# Substitutions in a minibinder against an actinomycete ABM domain-containing protein

The binder covered a helical stretch of its target, an ABM domain-containing protein from Actinomycetes, along with the loop and strand that follow it. This surface mixes arginines and glutamates with nonpolar side chains, including a tryptophan. The 78-residue minibinder lay against it with its second and third helices.

Target sequence: MLLRIRVAEGQEERFEELWRAHSETVRSFTDNHGQQLLRTRGERGSYTVLTDWTDEPSFRAFERSPEQQAYLRELWAIRSGGEMQLLDLVHTLSPATPAEA

Starting binder sequence: STRREREKRRALRELAAKLAPVLRDFRRGPSRAALERAFDRVFELFFDFVDEHPRFGGAGATLAPDAGQALHLVYLAQ

Predicted complex (target, then binder):
Amino acid sequence: MLLRIRVAEGQEERFEELWRAHSETVRSFTDNHGQQLLRTRGERGSYTVLTDWTDEPSFRAFERSPEQQAYLRELWAIRSGGEMQLLDLVHTLSPATPAEA
Amino acid sequence: STRREREKRRALRELAAKLAPVLRDFRRGPSRAALERAFDRVFELFFDFVDEHPRFGGAGATLAPDAGQALHLVYLAQ
């Protein structure tokens, strides 16, 4: 899952804290395989959230959970826009082993 | 395709048409209890949309949050 999200001016630190606190709930779902929060360089209040799930039904089960709904009620108070995409993982490549420094 | 995009736009218009009265009714009587009922209705409409149009769930994930934010802004403005 890829979520592009914009937050209201002045809510950036609140959003980052809200996301971090909620991330513990997200990782308790055994079908979650990772989470990343990225901030767009040079653009205040612009973020990308990446979460990895076993499959779409697993993500939809999480999305419907009371915990996720409670989080979204708080998030929707401070977001100013966004969009979400479900993506298929086509390739994952390990970094090359460093041969020399 | 163009056909899939037209179907998606129609589905989103239908979701927007269902979300609009939630906002309208909340504006008539904003309260903490009304806000909670309005959020519950927004979640219900979103999940019904995803069930009906699983291919367009990502698009619905834009409209429902926008409606939720509008509810919050109306509540704070009173």
């Amino acid at each position: 899952m890829l979520l592009r999200i914009r937050v209201a001016e002045g809510q950036e630190e609140r959003f980052e804290e809200l996301w971090r606190a909620h991330s513990e709930t997200v990782r308790s779902f055994t079908d979650n395989h990772g989470q990343q929060l990225l901030r767009t360089r040079g653009e205040r209040g612009s973020y990308t959230v990446l979460t990895d799930w076993t499959d779409e039904p697993s993500f939809r089960a999480f999305e419907r959970s009371p915990e996720q709904q409670a989080y979204l009620r708080e998030l929707w108070a401070i977001r100013s826009g966004g969009e979400m995409q479900l993506l298929d993982l086509v390739h994952t490549l390990s970094p090359a082993t460093p041969a020399e420094a | 395709s163009t056909r899939r995009e037209r179907e998606k736009r129609r589905a989103l218009r239908e979701l927007a048409a269902k979300l609009a009265p939630v906002l309208r009714d909340f504006r008539r009587g904003p309260s903490r209890a009304a806000l909670e009922r309005a959020f519950d209705r927004v979640f219900e409409l979103f999940f019904d949309f995803v069930d009906e149009h699983p291919r367009f769930g990502g698009a619905g994930a834009t409209l429902a949050p926008d409606a939720g934010q509008a509810l919050h802004l109306v509540y704070l403005a009173q």

Binding was never measured, and all structures and effects described here are computational predictions. Each design carried one substitution and was compared with the parent sequence, meaning the best sequence up to that point.

## 1. Phenylalanine 47 to isoleucine

Phe47, in the binder's second helix, rested against target Glu63, Arg64 and Gln69. Isoleucine was predicted to impair binding severely. The binder could no longer be placed reliably on the target, so no new contacts could be assigned. A shorter, branched side chain probably could not cover these long polar residues as the flat ring had.

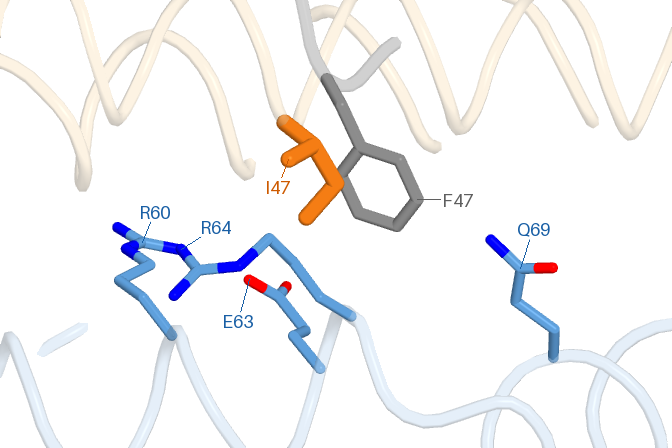
Phenylalanine 47 (gray) to isoleucine (orange), with target Arg60, Glu63, Arg64 and Gln69 in blue. Here and below, any dashes link polar atoms that lie close in one sampled model; the discussion ignores those that don't recur across predictions.

## 2. Aspartate 51 to asparagine

One turn further along the helix, binder Asp51 formed a salt bridge with target Arg64. The asparagine design underperformed badly in silico and had no dependable binding orientation. Asparagine has nearly the shape of aspartate but is neutral, which suggests that the negative charge was what mattered here.

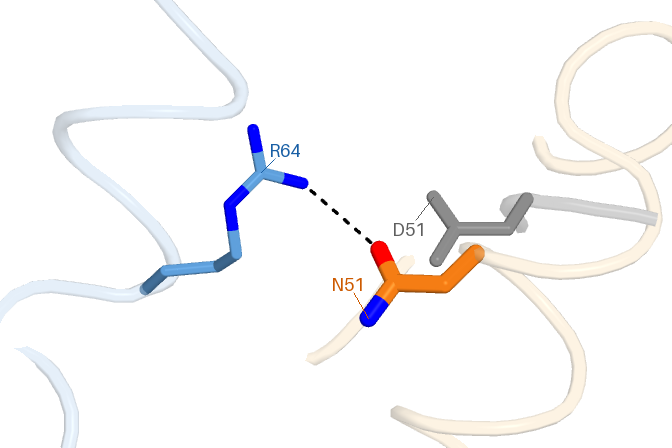
Aspartate 51 to asparagine, beside target Arg64.

## 3. Proline 65 to phenylalanine

Pro65, in the binder's third helix, touched target Trp76 and Arg79. Phenylalanine left predicted binding about the same and was not kept. The ring lay against target Leu72 and Arg79, and a backbone hydrogen bond to Trp76 replaced the earlier packing on that residue. Gains and losses may have cancelled.

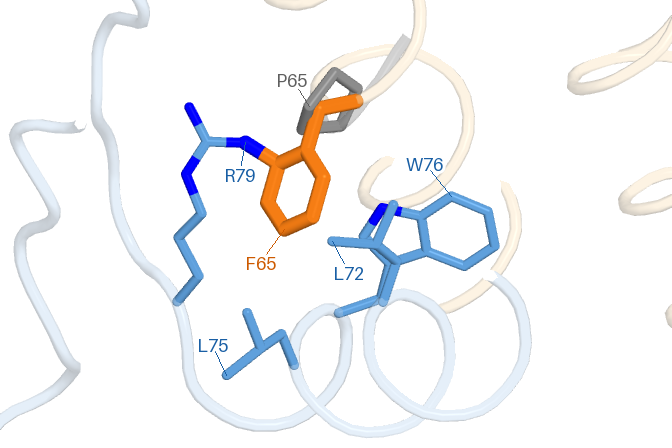
Proline 65 to phenylalanine, among target Leu72, Leu75, Trp76 and Arg79.

## 4. Phenylalanine 47 to valine

Valine replaced the binder ring that covered target Glu63, Arg64 and Gln69. This was computed to be highly unfavorable, and the modelled complex was too uncertain to interpret. Like isoleucine, valine is nonpolar but has less reach than phenylalanine and branches close to the backbone, so hydrophobicity alone appeared insufficient.

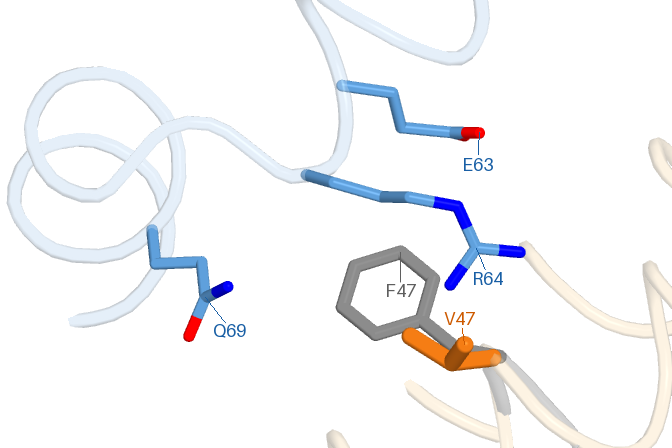
Phenylalanine 47 to valine, with the variant superimposed on the parent's pose near target Glu63, Arg64 and Gln69.

## 5. Proline 65 to alanine

Binder Pro65, next to target Trp76 and Arg79, was changed to alanine. The design outperformed the parent sequence by a wide margin in silico and took its place. Ala65 kept the same neighbors, and binder Gln69 gained a hydrogen bond to target Arg79.

Proline lacks the amide hydrogen used in helical hydrogen bonding, so alanine plausibly let the third helix settle into a better shape. Phenylalanine would also have restored that hydrogen, but its bulk may have offset the benefit.

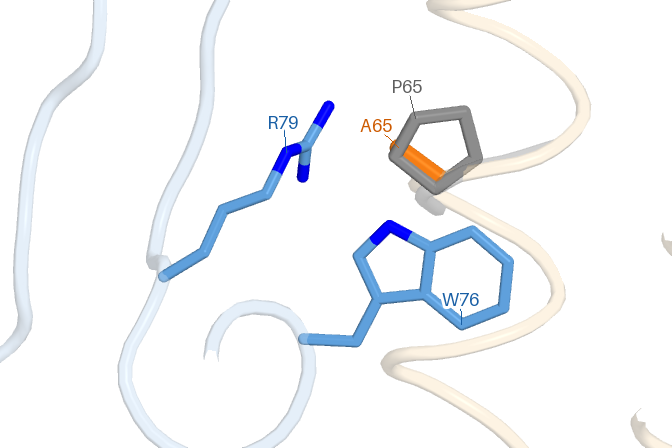
Proline 65 to alanine, with target Trp76 and Arg79.

## 6. Proline 54 to tryptophan

Pro54, in the loop between the binder's second and third helices, only grazed target Glu56 and Arg60. Tryptophan was predicted to impair binding. Despite its size, it merely brushed Arg60, and binder Gln69 lost its hydrogen bond to the backbone of target Arg79. The altered loop may have shifted the third helix while adding little useful packing.

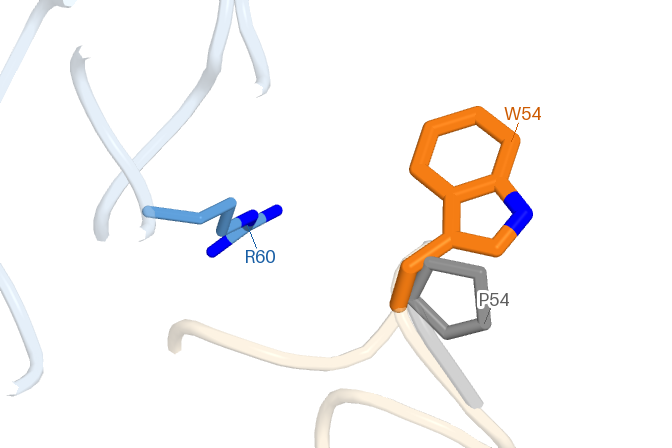
Proline 54 to tryptophan near target Arg60, with the parent binder superimposed on the new pose.

## 7. Phenylalanine 39 to tyrosine

Phe39, in the binder's second helix, lay against target Arg73 and Trp76. With tyrosine there, the design underperformed in silico. The ring kept both partners, but binder His72 lost its packing against target Trp76 and its hydrogen bond to the backbone of Arg73. The added hydroxyl may have crowded a patch shared by the two binder helices.

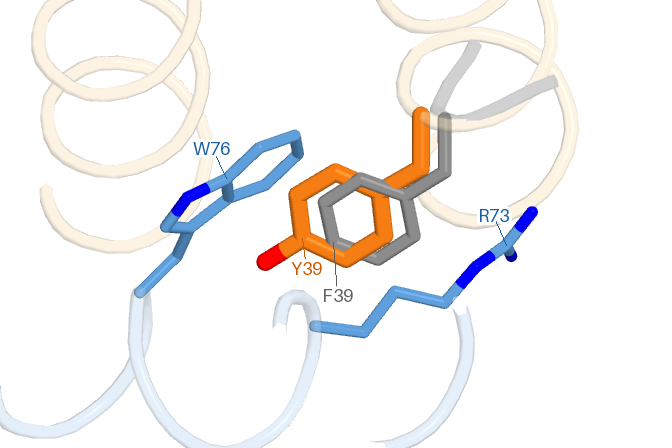
Phenylalanine 39 to tyrosine, next to target Arg73 and Trp76.

## 8. Valine 50 to glutamine

Val50, also in the binder's second helix, contacted target Arg60. Glutamine was computed to be roughly neutral, and valine was retained.

Gln50 still touched Arg60 and added hydrogen bonds to target Glu63 and Arg64, while binder Thr62 gained one to the backbone of target Met84. Binder Gln69 packed against target Arg79 and moved its hydrogen bond from that residue's backbone to the backbone of Ser80. The new polar contacts may have done little more than replace bonds to water.

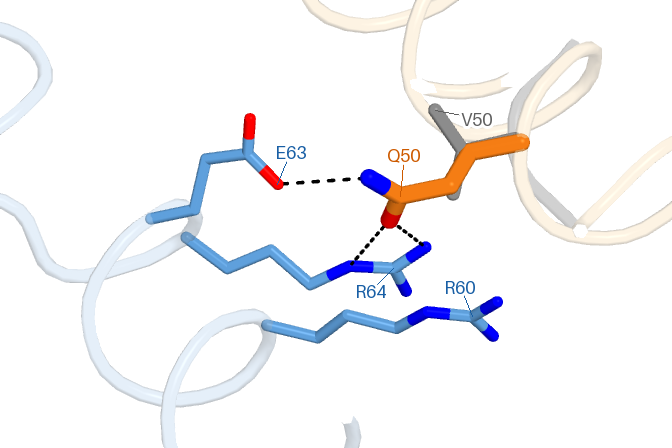
Valine 50 to glutamine, with target Arg60, Glu63 and Arg64.

## 9. Glycine 58 to asparagine

Gly58, early in the binder's third helix, made only glancing contact with target Met84. Asparagine was predicted to impair binding greatly. It hydrogen-bonded to target Arg60 and touched Met84 and Gln85, but binder Val50 lost contact with Arg60. Fitting a side chain here may have disturbed the neighboring packing, or the backbone may have needed a conformation that glycine adopts more easily.

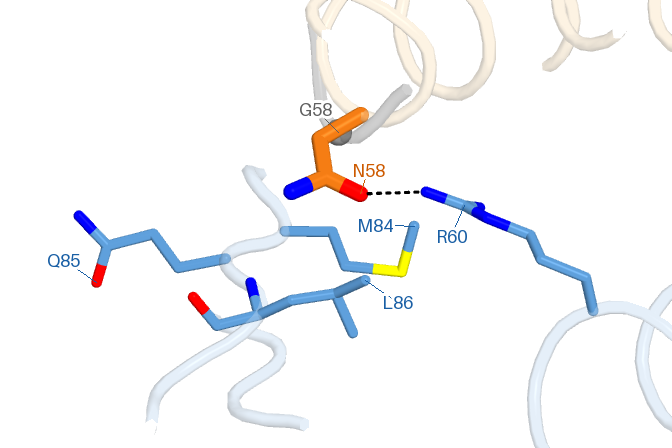
Glycine 58 to asparagine, among target Arg60, Met84, Gln85 and Leu86.

## 10. Leucine 76 to arginine

Leu76, near the end of the binder's third helix, had no persistent contact with the target. Arginine was predicted to improve binding and joined Ala65 in the parent sequence. It donated a hydrogen bond to the backbone of target Ala77, and binder Ala61 picked up packing against target Met84. The long side chain probably helped tether this end of the helix, since it could bond to a carbonyl as leucine cannot.

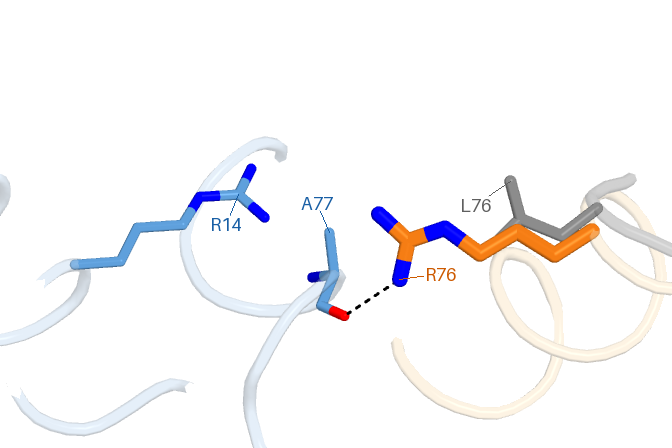
Leucine 76 to arginine, with target Arg14 and Ala77.

## 11. Proline 54 to arginine

Arginine replaced the binder's loop proline, which sat at the fringe of target Glu56 and Arg60. The design performed on a par with the parent sequence in silico and was not carried forward. Arg54 lay against Glu56 and formed a salt bridge with it. At the edge of an interface, such a pair may barely repay the cost of ordering a flexible side chain.

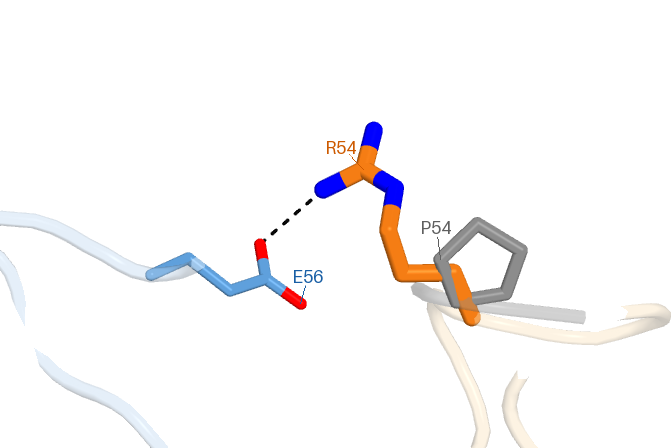
Proline 54 to arginine, beside target Glu56.

## 12. Phenylalanine 43 to tyrosine

From the middle of the binder's second helix, Phe43 nestled among target Gln69, Leu72, Arg73 and Trp76. Tyrosine was computed to be strongly unfavorable. It formed a hydrogen bond to the backbone of target Gln69 and still touched that residue, Arg73 and Trp76, but no longer Leu72. Accommodating the hydroxyl likely drew the ring away from this nonpolar contact.

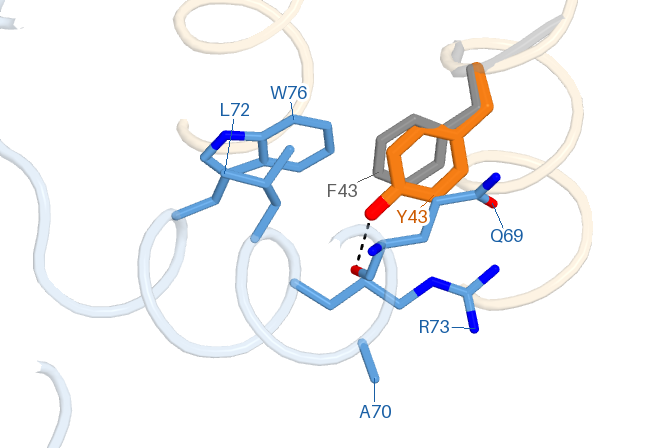
Phenylalanine 43 to tyrosine, among target Gln69, Ala70, Leu72, Arg73 and Trp76.

## 13. Phenylalanine 43 to valine

The same binder ring, bordered by target Gln69, Leu72, Arg73 and Trp76, was changed to valine. In silico, the design underperformed by a large margin. Valine reached only target Gln69 and Trp76, and binder His72 and Arg76 lost their hydrogen bonds to the backbone of target Arg73 and Ala77, respectively. Underfilling this site apparently loosened the neighboring helix too.

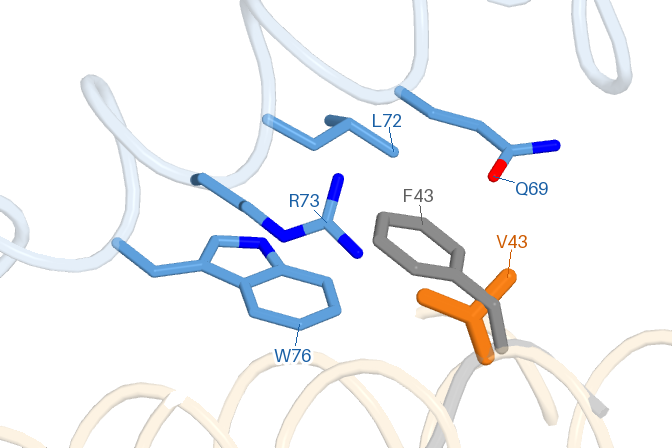
Phenylalanine 43 to valine, with target Gln69, Leu72, Arg73 and Trp76.

## 14. Phenylalanine 39 to leucine

Leucine replaced binder Phe39, which leaned on target Arg73 and Trp76. The substitution was computed to be favorable and entered the parent sequence alongside Ala65 and Arg76. Leu39 touched the same residues, so the contacts alone did not explain the gain. Leucine is smaller and favors helices more than phenylalanine does, and either property could have helped.

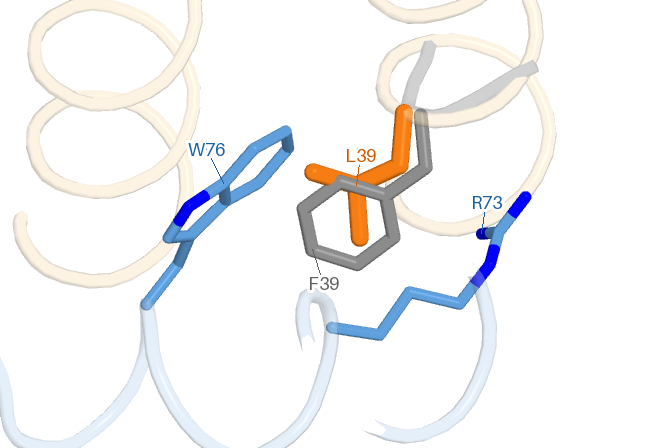
Phenylalanine 39 to leucine, next to target Arg73 and Trp76.

## 15. Leucine 39 to tyrosine

The binder's new Leu39, in contact with target Arg73 and Trp76, was changed to tyrosine. This was predicted to impair binding. Tyr39 kept those neighbors, but as in design 7, binder His72 lost its contact with Trp76 and its hydrogen bond to the Arg73 backbone. Binder Arg76 also lost its bond to the backbone of target Ala77. The repeated pattern suggested that tyrosine interfered with the seating of the third helix.

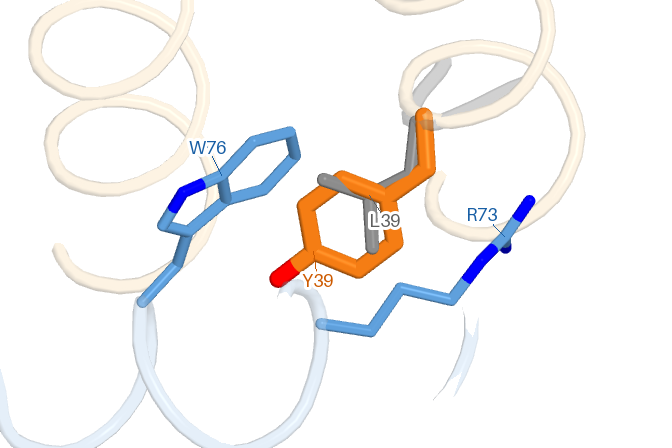
Leucine 39 to tyrosine, with target Arg73 and Trp76.

## 16. Phenylalanine 47 to threonine

In this parent sequence, Phe47 covered target Glu63, Arg64 and Gln69 and also made a backbone hydrogen bond to Arg64. Threonine was computed to be very unfavorable, and no trustworthy arrangement of the complex emerged. It shares the branching of isoleucine and valine and is polar as well, so the missing broad ring was again the likely cause.

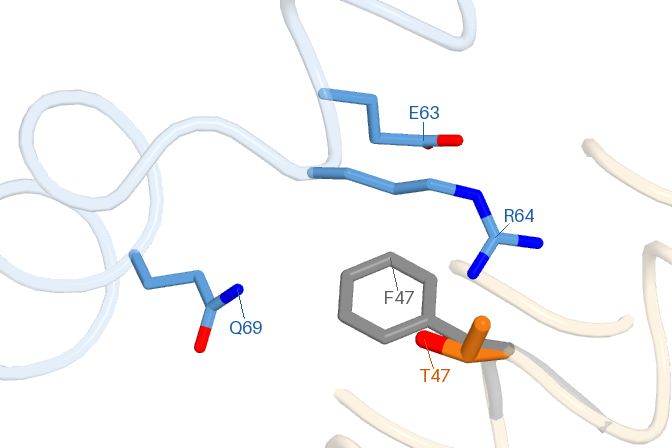
Phenylalanine 47 to threonine, with the variant superimposed on the parent's pose near target Glu63, Arg64 and Gln69.

## 17. Phenylalanine 43 to valine, with leucine at 39

Valine again replaced binder Phe43 among target Gln69, Leu72, Arg73 and Trp76, now with binder Leu39 one turn away. The design underperformed in silico, though by a smaller margin than design 13 had. Val43 touched target Gln69, Arg73 and Trp76 but missed Leu72. Target Arg73 also lost its packing with binder Leu39 and its backbone hydrogen bond with binder His72. Every replacement tried at position 43 gave up Leu72, which suggests that this contact mattered.

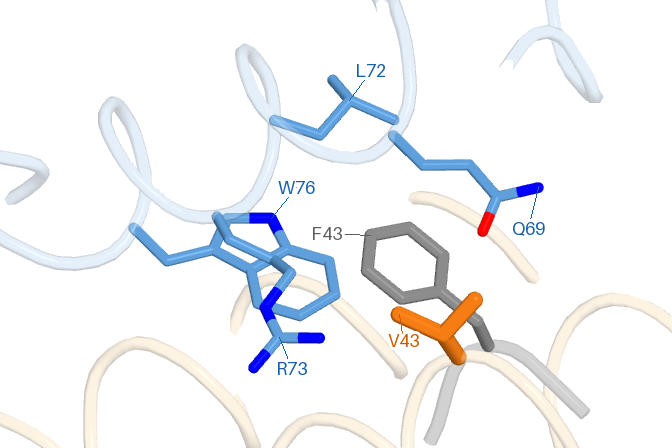
Phenylalanine 43 to valine in the Leu39 binder, with target Gln69, Leu72, Arg73 and Trp76.

## The resulting binder and what the target favors

Design 14 ranked best overall, combining proline 65 to alanine, leucine 76 to arginine and phenylalanine 39 to leucine. It far outperformed the starting sequence in silico, and its interface was predicted with confidence.

Final binder sequence: STRREREKRRALRELAAKLAPVLRDFRRGPSRAALERALDRVFELFFDFVDEHPRFGGAGATLAADAGQALHLVYRAQ

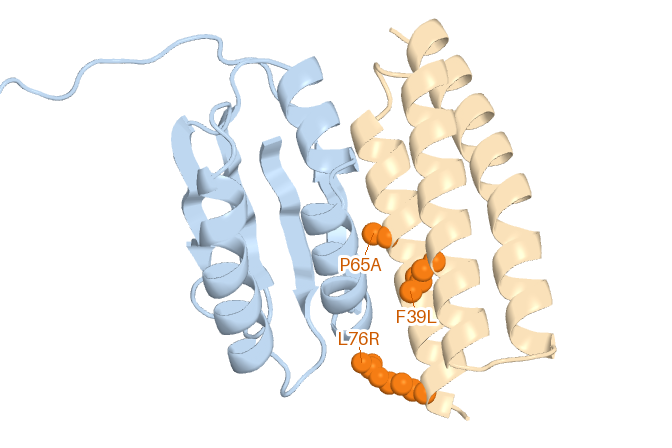
The final complex, with the target in pale blue, the binder in pale orange and the side chains that differ from the start as orange spheres.

On the binder's second helix, the predictions favored phenylalanine at 43, reaching target Leu72 beside Trp76, and phenylalanine at 47, spanning target Glu63, Arg64 and Gln69. They also favored a negative charge at 51, opposite target Arg64. At 39, leucine was preferred to phenylalanine, and both to tyrosine. On the third helix, they favored glycine at 58, a small helix-forming alanine at 65, and an arginine at 76 able to reach the backbone of target Ala77. Binder Asp40 and Asp66 formed modelled salt bridges with target Arg73 and Arg79, respectively, but were never varied.

The predictions argued against small or beta-branched replacements for the rings at 43 and 47, tyrosine at 39 or 43, asparagine at 51 or 58, and tryptophan at 54. Extra polar contacts from positions 50 and 54 brought no clear computed benefit. Overall, the models favored close nonpolar packing flanked by matching charges, with new hydrogen bonds added only where they left that packing intact.